Target, a copper chaperone from an Erysipelotrichia bacterium (possibly one domain of it): MYTYKVNVEDMKSKHDAEIIREAFEAESETAVVTYKLAKKEVLIDSDFSVEEIYQIIEDAGYTPGDLELV

Starting binder, a 125-residue nanobody: QVQLVESGGGSVQAGGSLRLSCAASGQISYILAMGWFRQAPGKEREGVAALNNLDGTTYYADSVKGRFTVSLDNAKNTVYLQMNSLKPEDTALYYCAAEALIRDSSGRYKRGDYWGQGTQVTVSA

Computed backbone of the complex, before any changes:
């Protein structure tokens, strides 16, 4: 498992962040997702690939940005 | 659909400097890594310098450490190679390479590996 930090500039509210977190949780029972709304950051600790992370965020209606392996 | 275009090659005297650029174009969602390889006549292609965009780590061949610097401009999808203190043994065709996240025809994200056509660097004594 790896932790990725992903910038999501259009995550502007707690509601947006919860939609994104729920989208990851729908795809995995073991993923741990946290966020920092002020920084527009989502942290995903999971077995997801970078490709899957991008797809899940985009399918939830948000634009994934820069990635960092933490 | 992804193309890598190198520029900045040329001829220079030993001790001189060159800066290579490589711009990645096409439908790229994110650059995962970019770097430089080189091949001199009659030799195998060797890795020169690379940058892993996920963790920020860099690689340099021992023969170029302290002389070459790799950097990446994510906004332009462009990697650079600053080459200082050039030696005749640096003479080679320099290739840009990238690993990138792209979308396939079904709209799914995939990794792809891409190469440029190369730019010649010639260092005269």
């Amino acid at each position: 498992m790896y932790t990725y930090k992903v910038n999501v500039e259009d995550m502007k509210s707690k509601h947006d962040a919860e939609i994104i977190r729920e989208a990851f949780e729908a795809e995995s029972e073991t993923a741990v997702v946290t966020y920092k709304l002020a920084k527009k950051e989502v942290l995903i600790d999971s077995d997801f690939s970078v490709e899957e992370i991008y797809q899940i965020i985009e399918d939830a209606g948000y634009t994934p940005g820069d990635l960092e392996l933490v | 659909q992804v193309q890598l275009v190198e520029s900045g090659g040329g001829s220079v005297q030993a001790g001189g400097s060159l800066r290579l650029s490589c711009a990645a174009s096409g439908q790229i969602s994110y650059i995962l890594a970019m770097g430089w390889f080189r091949q001199a006549p009659g030799k195998e292609r060797e890795g020169v310098a690379a940058l892993n965009n996920l963790d920020g780590t860099t690689y340099y061949a021992d023969s170029v450490k302290g002389r070459f610097t790799v950097s990446l401009d994510n906004a332009k999808n462009t990697v650079y190679l600053q080459m200082n203190s050039l030696k005749p043994e640096d003479t080679a065709l320099y290739y840009c390479a990238a690993e990138a996240l792209i979308r396939d025809s079904s709209g799914r994200y995939k990794r792809g590996d891409y190469w440029g056509q190369g730019t010649q660097v010639t260092v005269s004594a």

The site spans a target helix bearing Val50, Glu51, Tyr54, Gln55 and Glu58, and a strand running from Asp66 to Leu69. The nanobody meets it with its three binding loops, CDR1, CDR2 and CDR3. Numbering is sequential along each chain, not by an antibody scheme.

However believable, all structures and binding effects here are predictions rather than measurements. Each mutant is made from, and compared with, the incumbent: the best design so far.

## Mutant 1

Q: Binder Tyr109, in CDR3, lies against target Glu51, Tyr54, Gln55 and Glu58, hydrogen-bonding to Glu58 and, through its backbone, to Gln55. What does Tyr109→Asn do?

A: The mutant is far inferior by the score and cannot be placed reliably. Asparagine is probably too short to cover this stretch of helix.

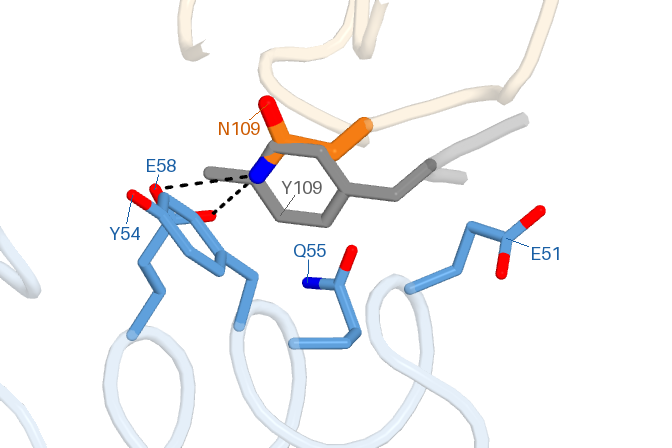
Tyr109→Asn, with the old side chain gray, the new one orange, and target Glu51, Tyr54, Gln55 and Glu58 blue. Throughout, dashed lines are the polar contacts of just the one model drawn; only those that persist from model to model count as bonds in the text.

## Mutant 2

Q: Binder Thr57, in CDR2, has no lasting target contact. How does Thr57→Ser fare?

A: It is about level with the incumbent, which stays. Serine makes no steady contact either, so the lost methyl group seems unimportant.

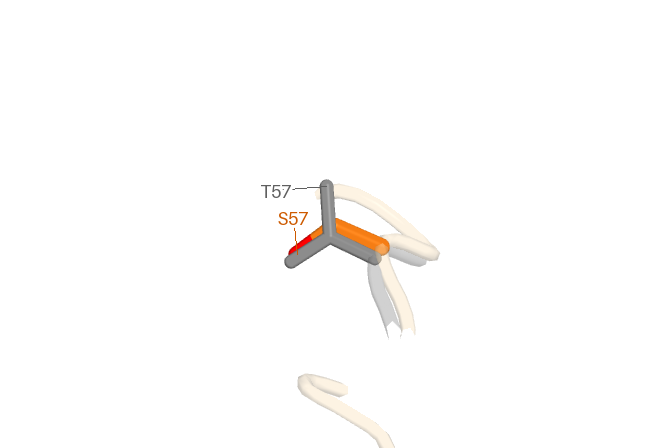
Thr57→Ser, with no target residue near enough to draw.

## Mutant 3

Q: What follows when Tyr109→Ala trims the binder's side chain along the target helix to a methyl group?

A: By the score, the result is far inferior, and its binding position is uncertain. The backbone bond to target Gln55 apparently cannot make up for the missing side chain.

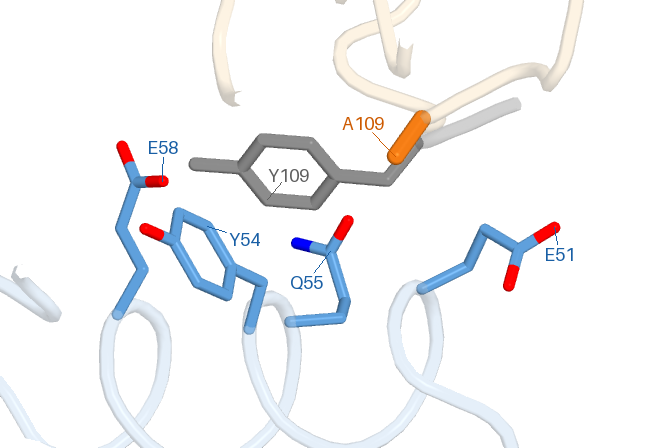
Tyr109→Ala, overlaid on the earlier pose, with target Glu51, Tyr54, Gln55 and Glu58.

## Mutant 4

Q: Binder Tyr30, in CDR1, rests on target Asp66 and Leu67 and hydrogen-bonds to the Leu67 backbone. What about Tyr30→His?

A: This mutant is inferior, with no dependable pose. A smaller, more polar ring may be a poorer partner for Leu67.

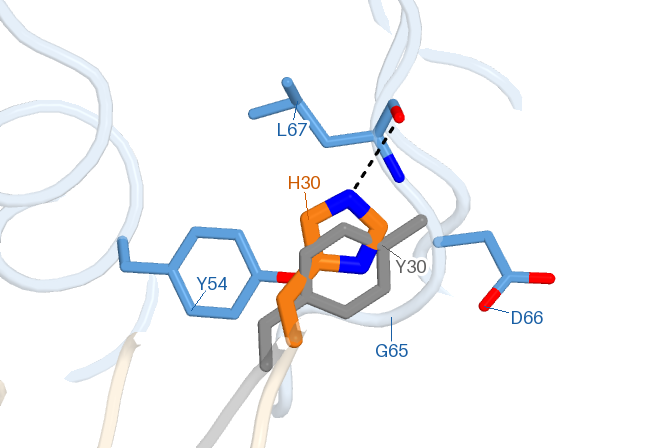
Tyr30→His near target Tyr54, Gly65, Asp66 and Leu67.

## Mutant 5

Q: Binder Leu101, in CDR3, touches target Glu51 and Tyr54. How does Leu101→Lys compare?

A: It is inferior by the score, and its placement is unsettled. Despite the nearby glutamate, this spot may prefer nonpolar bulk to a charge that is costly to bury.

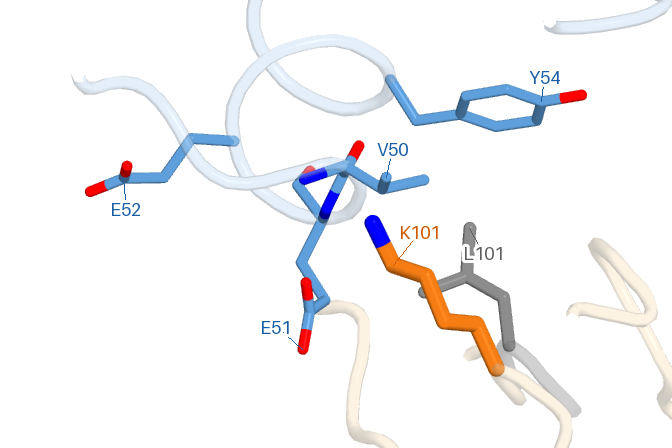
Leu101→Lys, overlaid on the earlier pose, with target Val50, Glu51, Glu52 and Tyr54.

## Mutant 6

Q: Tyr109→Phe keeps the binder's ring against the target helix but removes its hydroxyl. What happens?

A: The mutant is far inferior and finds no trustworthy pose. Since only the hydroxyl is missing, its hydrogen bond to target Glu58 is probably important.

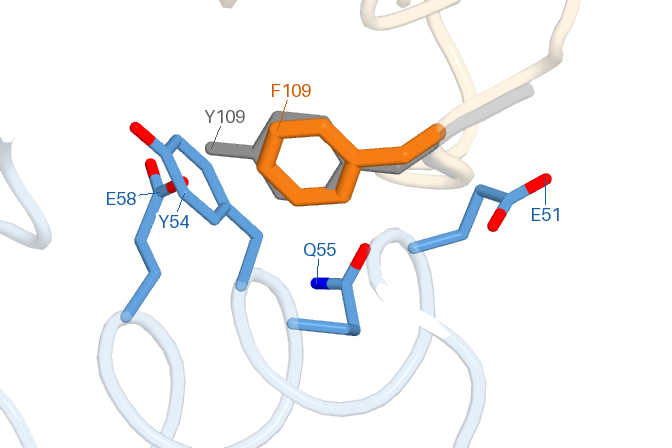
Tyr109→Phe, overlaid on the earlier pose, with target Glu51, Tyr54, Gln55 and Glu58.

## Mutant 7

Q: Tyr30→Leu replaces the binder's ring on target Asp66 and Leu67 with a branched hydrocarbon. Where does it rank?

A: The score is roughly unchanged, and the incumbent stays. The binder adopts a different pose, however, with Leu30 on target Glu51 and Tyr54. The tie therefore does not show that leucine can do the ring's job on the strand.

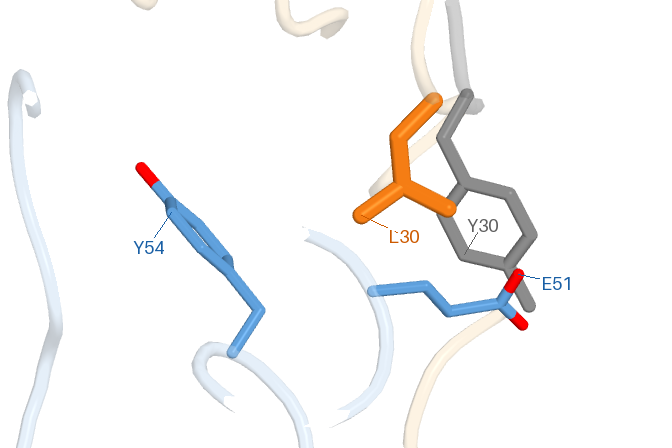
Tyr30→Leu, with the old binder overlaid on the new pose, near target Glu51 and Tyr54.

## Mutant 8

Q: What comes of Leu101→Tyr, which enlarges the binder residue touching target Glu51 and Tyr54?

A: A far inferior mutant results, with no reliable placement. The large, rigid ring may crowd the helix.

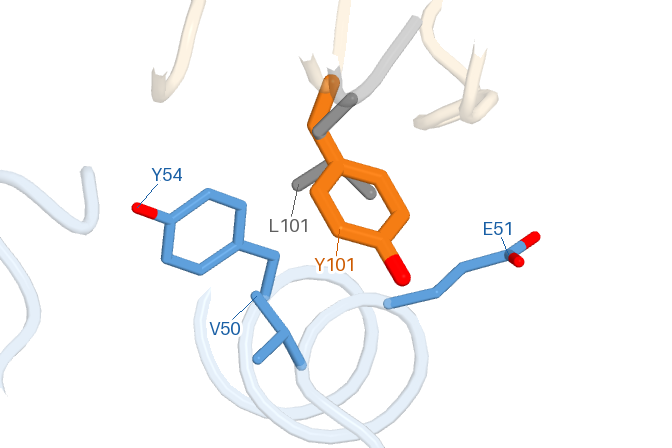
Leu101→Tyr beside target Val50, Glu51 and Tyr54.

## Mutant 9

Q: Binder Arg111, in CDR3, leans on target Glu51 and forms a salt bridge with it. What is the effect of Arg111→Val?

A: The mutant is far superior by the score and becomes the incumbent. Val111 still touches Glu51 and now hydrogen-bonds to it through the backbone, while binder Leu54 loses contact with target Val50. Exposed salt bridges often contribute little, and compact valine may let the main chain settle against the glutamate.

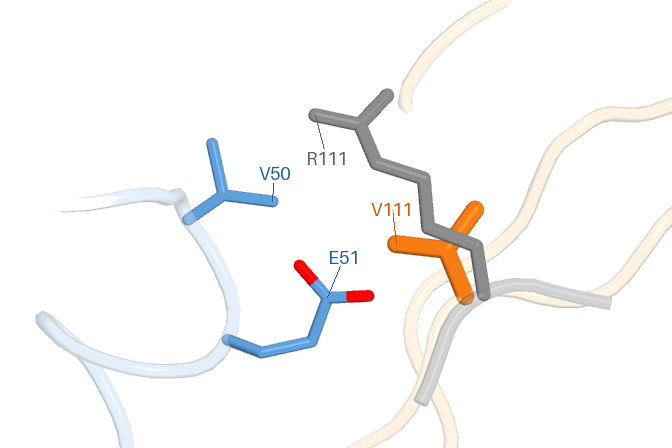
Arg111→Val beside target Val50 and Glu51.

## Mutant 10

Q: Binder Tyr30 still contacts target Asp66 and Leu67, with a hydrogen bond to the Leu67 backbone. How does Tyr30→Phe fare?

A: It is superior and is carried forward alongside Val111. Phe30 keeps both packing partners without the hydrogen bond. Binder Leu32 gains contact with target Val50, and binder Leu54 with target Tyr4. Shedding the hydroxyl may let these loops seat more snugly.

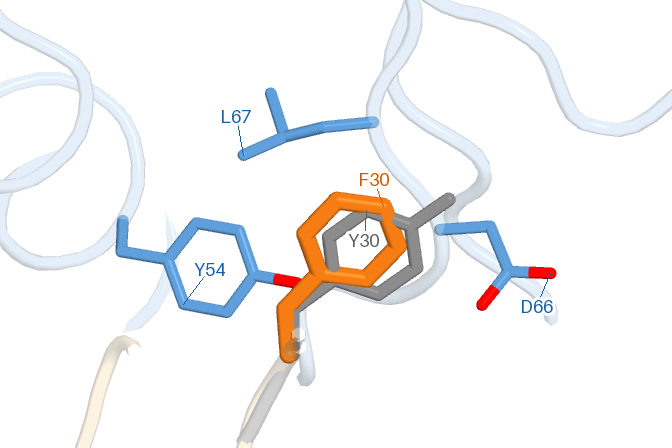
Tyr30→Phe beside target Tyr54, Asp66 and Leu67.

## Mutant 11

Q: Leu101→Ile moves the branch point of the binder side chain touching target Glu51 and Tyr54. What is the outcome?

A: Superior by the score, this mutant takes over as incumbent. Ile101 keeps Tyr54 and trades Glu51 for target Val50, while binder Tyr109 gains target Pro64. Valine is likely a better partner than glutamate for a nonpolar side chain.

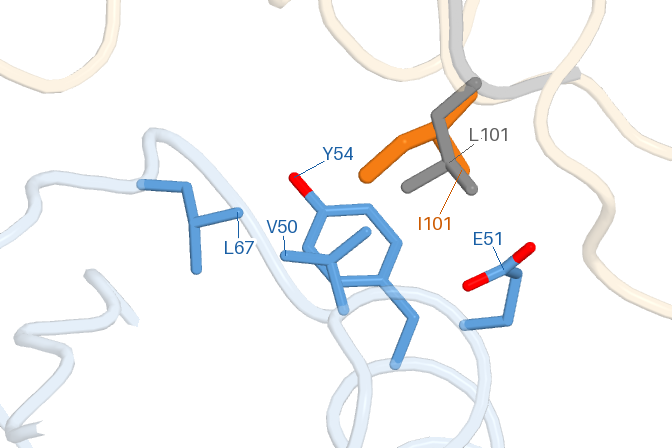
Leu101→Ile among target Val50, Glu51, Tyr54 and Leu67.

## Mutant 12

Q: Binder Tyr109 now covers target Tyr54, Gln55, Glu58 and Pro64, retaining both hydrogen bonds. What does Tyr109→Lys do?

A: It is far inferior, and the pose becomes uncertain. Lysine could in principle pair with Glu58, but its flexible chain probably cannot replace a broad, flat ring.

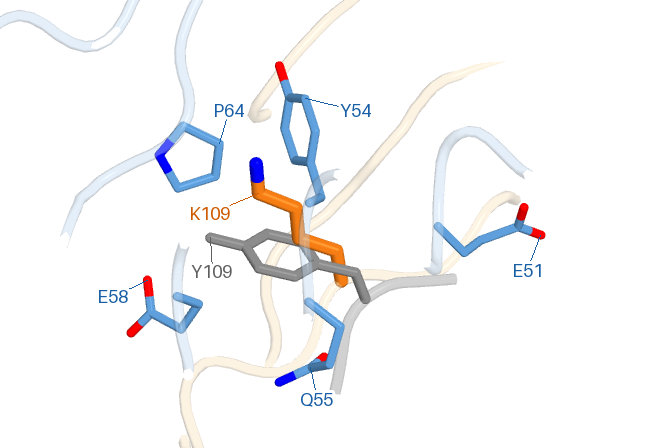
Tyr109→Lys, overlaid on the earlier pose, with target Glu51, Tyr54, Gln55, Glu58 and Pro64.

## Mutant 13

Q: Binder Ile101 sits against target Val50 and Tyr54. How does Ile101→Pro compare?

A: The score marks it far inferior, and no convincing pose emerges. Proline has less reach and restricts the backbone, which may distort CDR3.

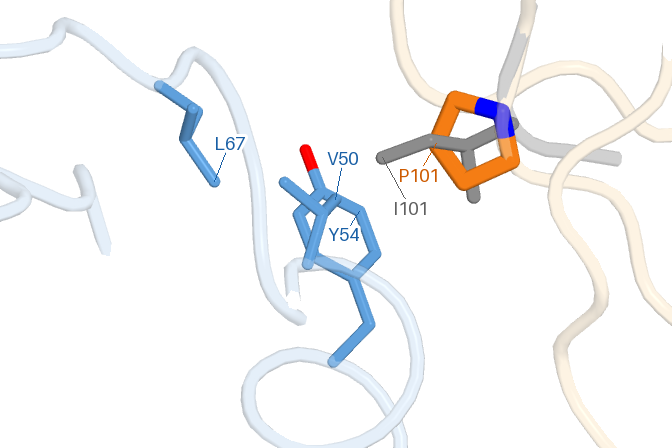
Ile101→Pro near target Val50, Tyr54 and Leu67.

## Mutant 14

Q: Binder Phe30 lies on target Asp66 and Leu67. What follows from Phe30→Lys?

A: The mutant is far inferior. Lys30 forms a salt bridge with Asp66, hydrogen-bonds to the Leu67 backbone and touches target Tyr54. Yet binder Leu54 leaves target Tyr4, and binder Val111 loses its backbone bond to target Glu51. The new polar bonds apparently do not repay these losses and the missing ring.

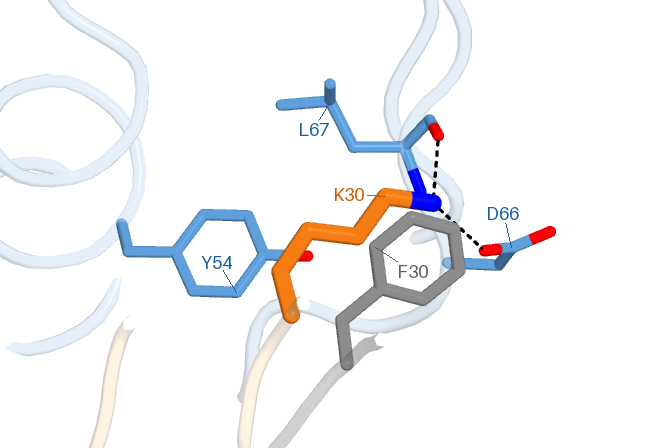
Phe30→Lys beside target Tyr54, Asp66 and Leu67.

## Mutant 15

Q: What happens when Tyr109→Leu puts a smaller, nonpolar binder residue against target Tyr54, Gln55, Glu58 and Pro64?

A: By the score it is far inferior. Leu109 keeps the first three contacts and the backbone bond to Gln55, but loses Pro64 and the Glu58 hydrogen bond. Binder Phe30 gains target Tyr54, while binder Leu54 loses target Tyr4 and binder Val111 its bond to target Glu51. Nonpolar packing alone seems insufficient here.

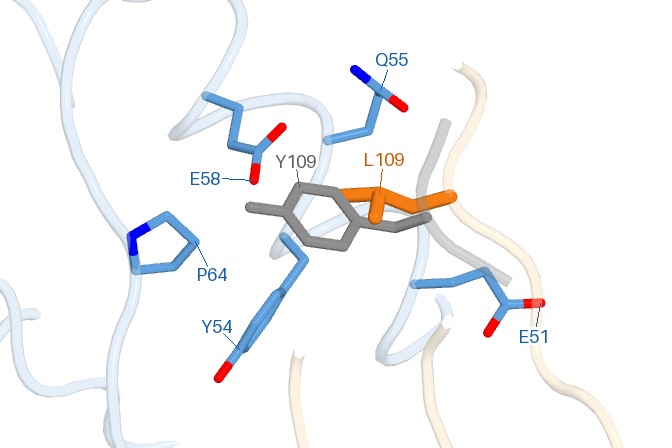
Tyr109→Leu beside target Glu51, Tyr54, Gln55, Glu58 and Pro64.

## Mutant 16

Q: Phe30→Leu removes the binder's ring from target Asp66 and Leu67, now with Ile101 and Val111 present. Where does it rank?

A: It is far inferior. Leu30 touches target Tyr54 instead of the strand. Binder Leu54 loses target Tyr4 and Leu67, binder Ile101 shifts from target Tyr54 to Glu51, and binder Asp55 meets target Leu69. Leucine tied earlier in another background and pose, but both times it leaves the strand, suggesting that a ring holds this contact better.

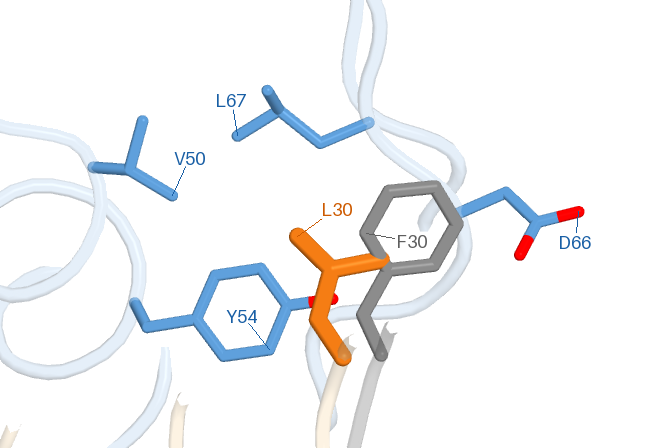
Phe30→Leu near target Val50, Tyr54, Asp66 and Leu67.

## Mutant 17

Q: Binder Ser106, in CDR3, makes no persistent target contact. What does Ser106→Asn do?

A: The two are about even by the score, so serine stays. Asn106 also lacks a steady partner, which probably explains the tie.

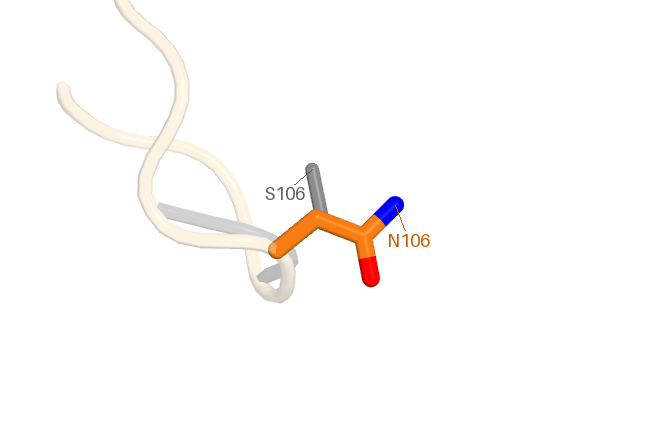
Ser106→Asn, with no target residue close enough to show.

## Mutant 18

Q: How does Tyr109→Asn fare in the current binder, where the tyrosine spans target Tyr54, Gln55, Glu58 and Pro64?

A: It is again far inferior, without a dependable pose. The gains elsewhere do not appear to reduce the need for this tyrosine.

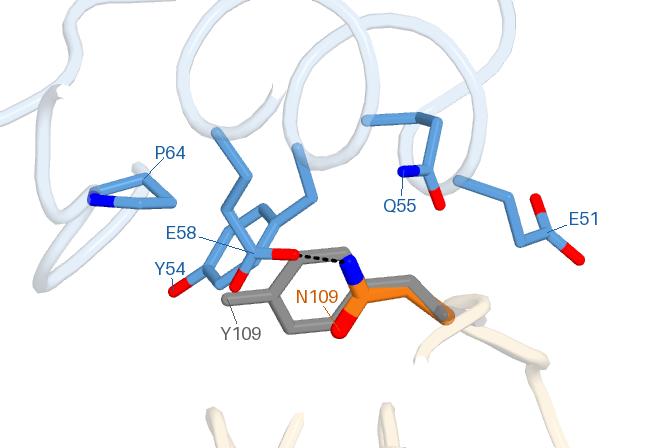
Tyr109→Asn near target Glu51, Tyr54, Gln55, Glu58 and Pro64.

## Mutant 19

Q: Binder Leu32, in CDR1, touches target Val50. What is the effect of Leu32→Val?

A: The mutant is inferior by the score. Val32 has no steady target contact, and two hydrogen bonds disappear: binder Tyr109 to target Glu58, and binder Val111 to target Glu51. The shorter side chain probably fails to reach Val50, loosening the wider fit.

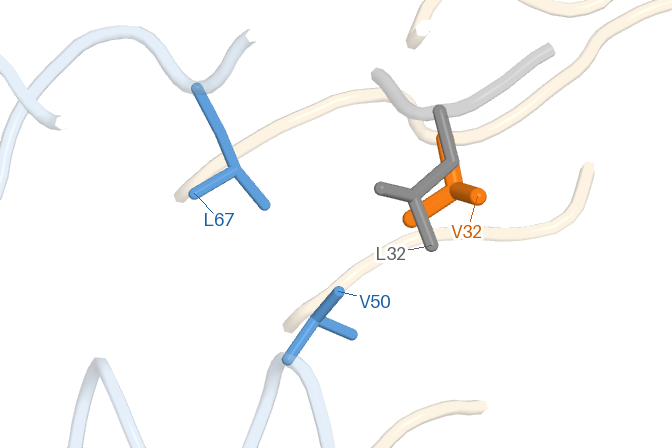
Leu32→Val near target Val50 and Leu67.

## What the target wants

The best design is mutant 11, carrying Tyr30→Phe/Leu101→Ile/Arg111→Val. It is far superior to the start by the score, and its interface is predicted with confidence.

Final sequence: QVQLVESGGGSVQAGGSLRLSCAASGQISFILAMGWFRQAPGKEREGVAALNNLDGTTYYADSVKGRFTVSLDNAKNTVYLQMNSLKPEDTALYYCAAEAIIRDSSGRYKVGDYWGQGTQVTVSA

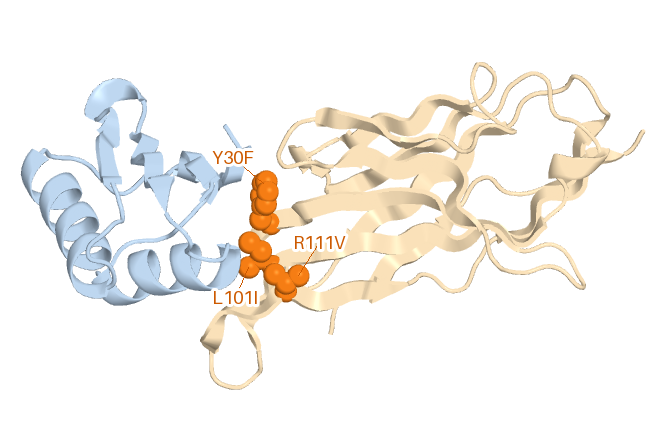
The final complex, with the target pale blue, the binder pale orange and side chains that differ from the start as orange spheres.

The predictions favor tyrosine at binder position 109, with its ring along the target helix and its hydroxyl available to Glu58. Every replacement tried is far inferior, even phenylalanine. At binder position 30, by contrast, they favor phenylalanine's plain ring against target Asp66 and Leu67.

Around target Val50, they favor medium-sized nonpolar side chains: binder Leu32, and binder Ile101, which also touches target Tyr54. At binder position 111, valine with a backbone bond to target Glu51 is preferred to arginine with a salt bridge.

Three further binder residues contribute contacts but are untested. Ser29 touches target Tyr54, Arg103 forms a salt bridge with target Glu58, and Leu54 rests on target Tyr4 and Leu67 while bonding backbone to backbone with Leu69.

The predictions argue against adding lysine at binder positions 30, 101 or 109 simply because acidic residues are near. They also disfavor histidine or, in the final background, leucine at 30, tyrosine or proline at 101, and shortening Leu32. Conservative changes at 57 and 106, which lack steady target contacts, make little predicted difference.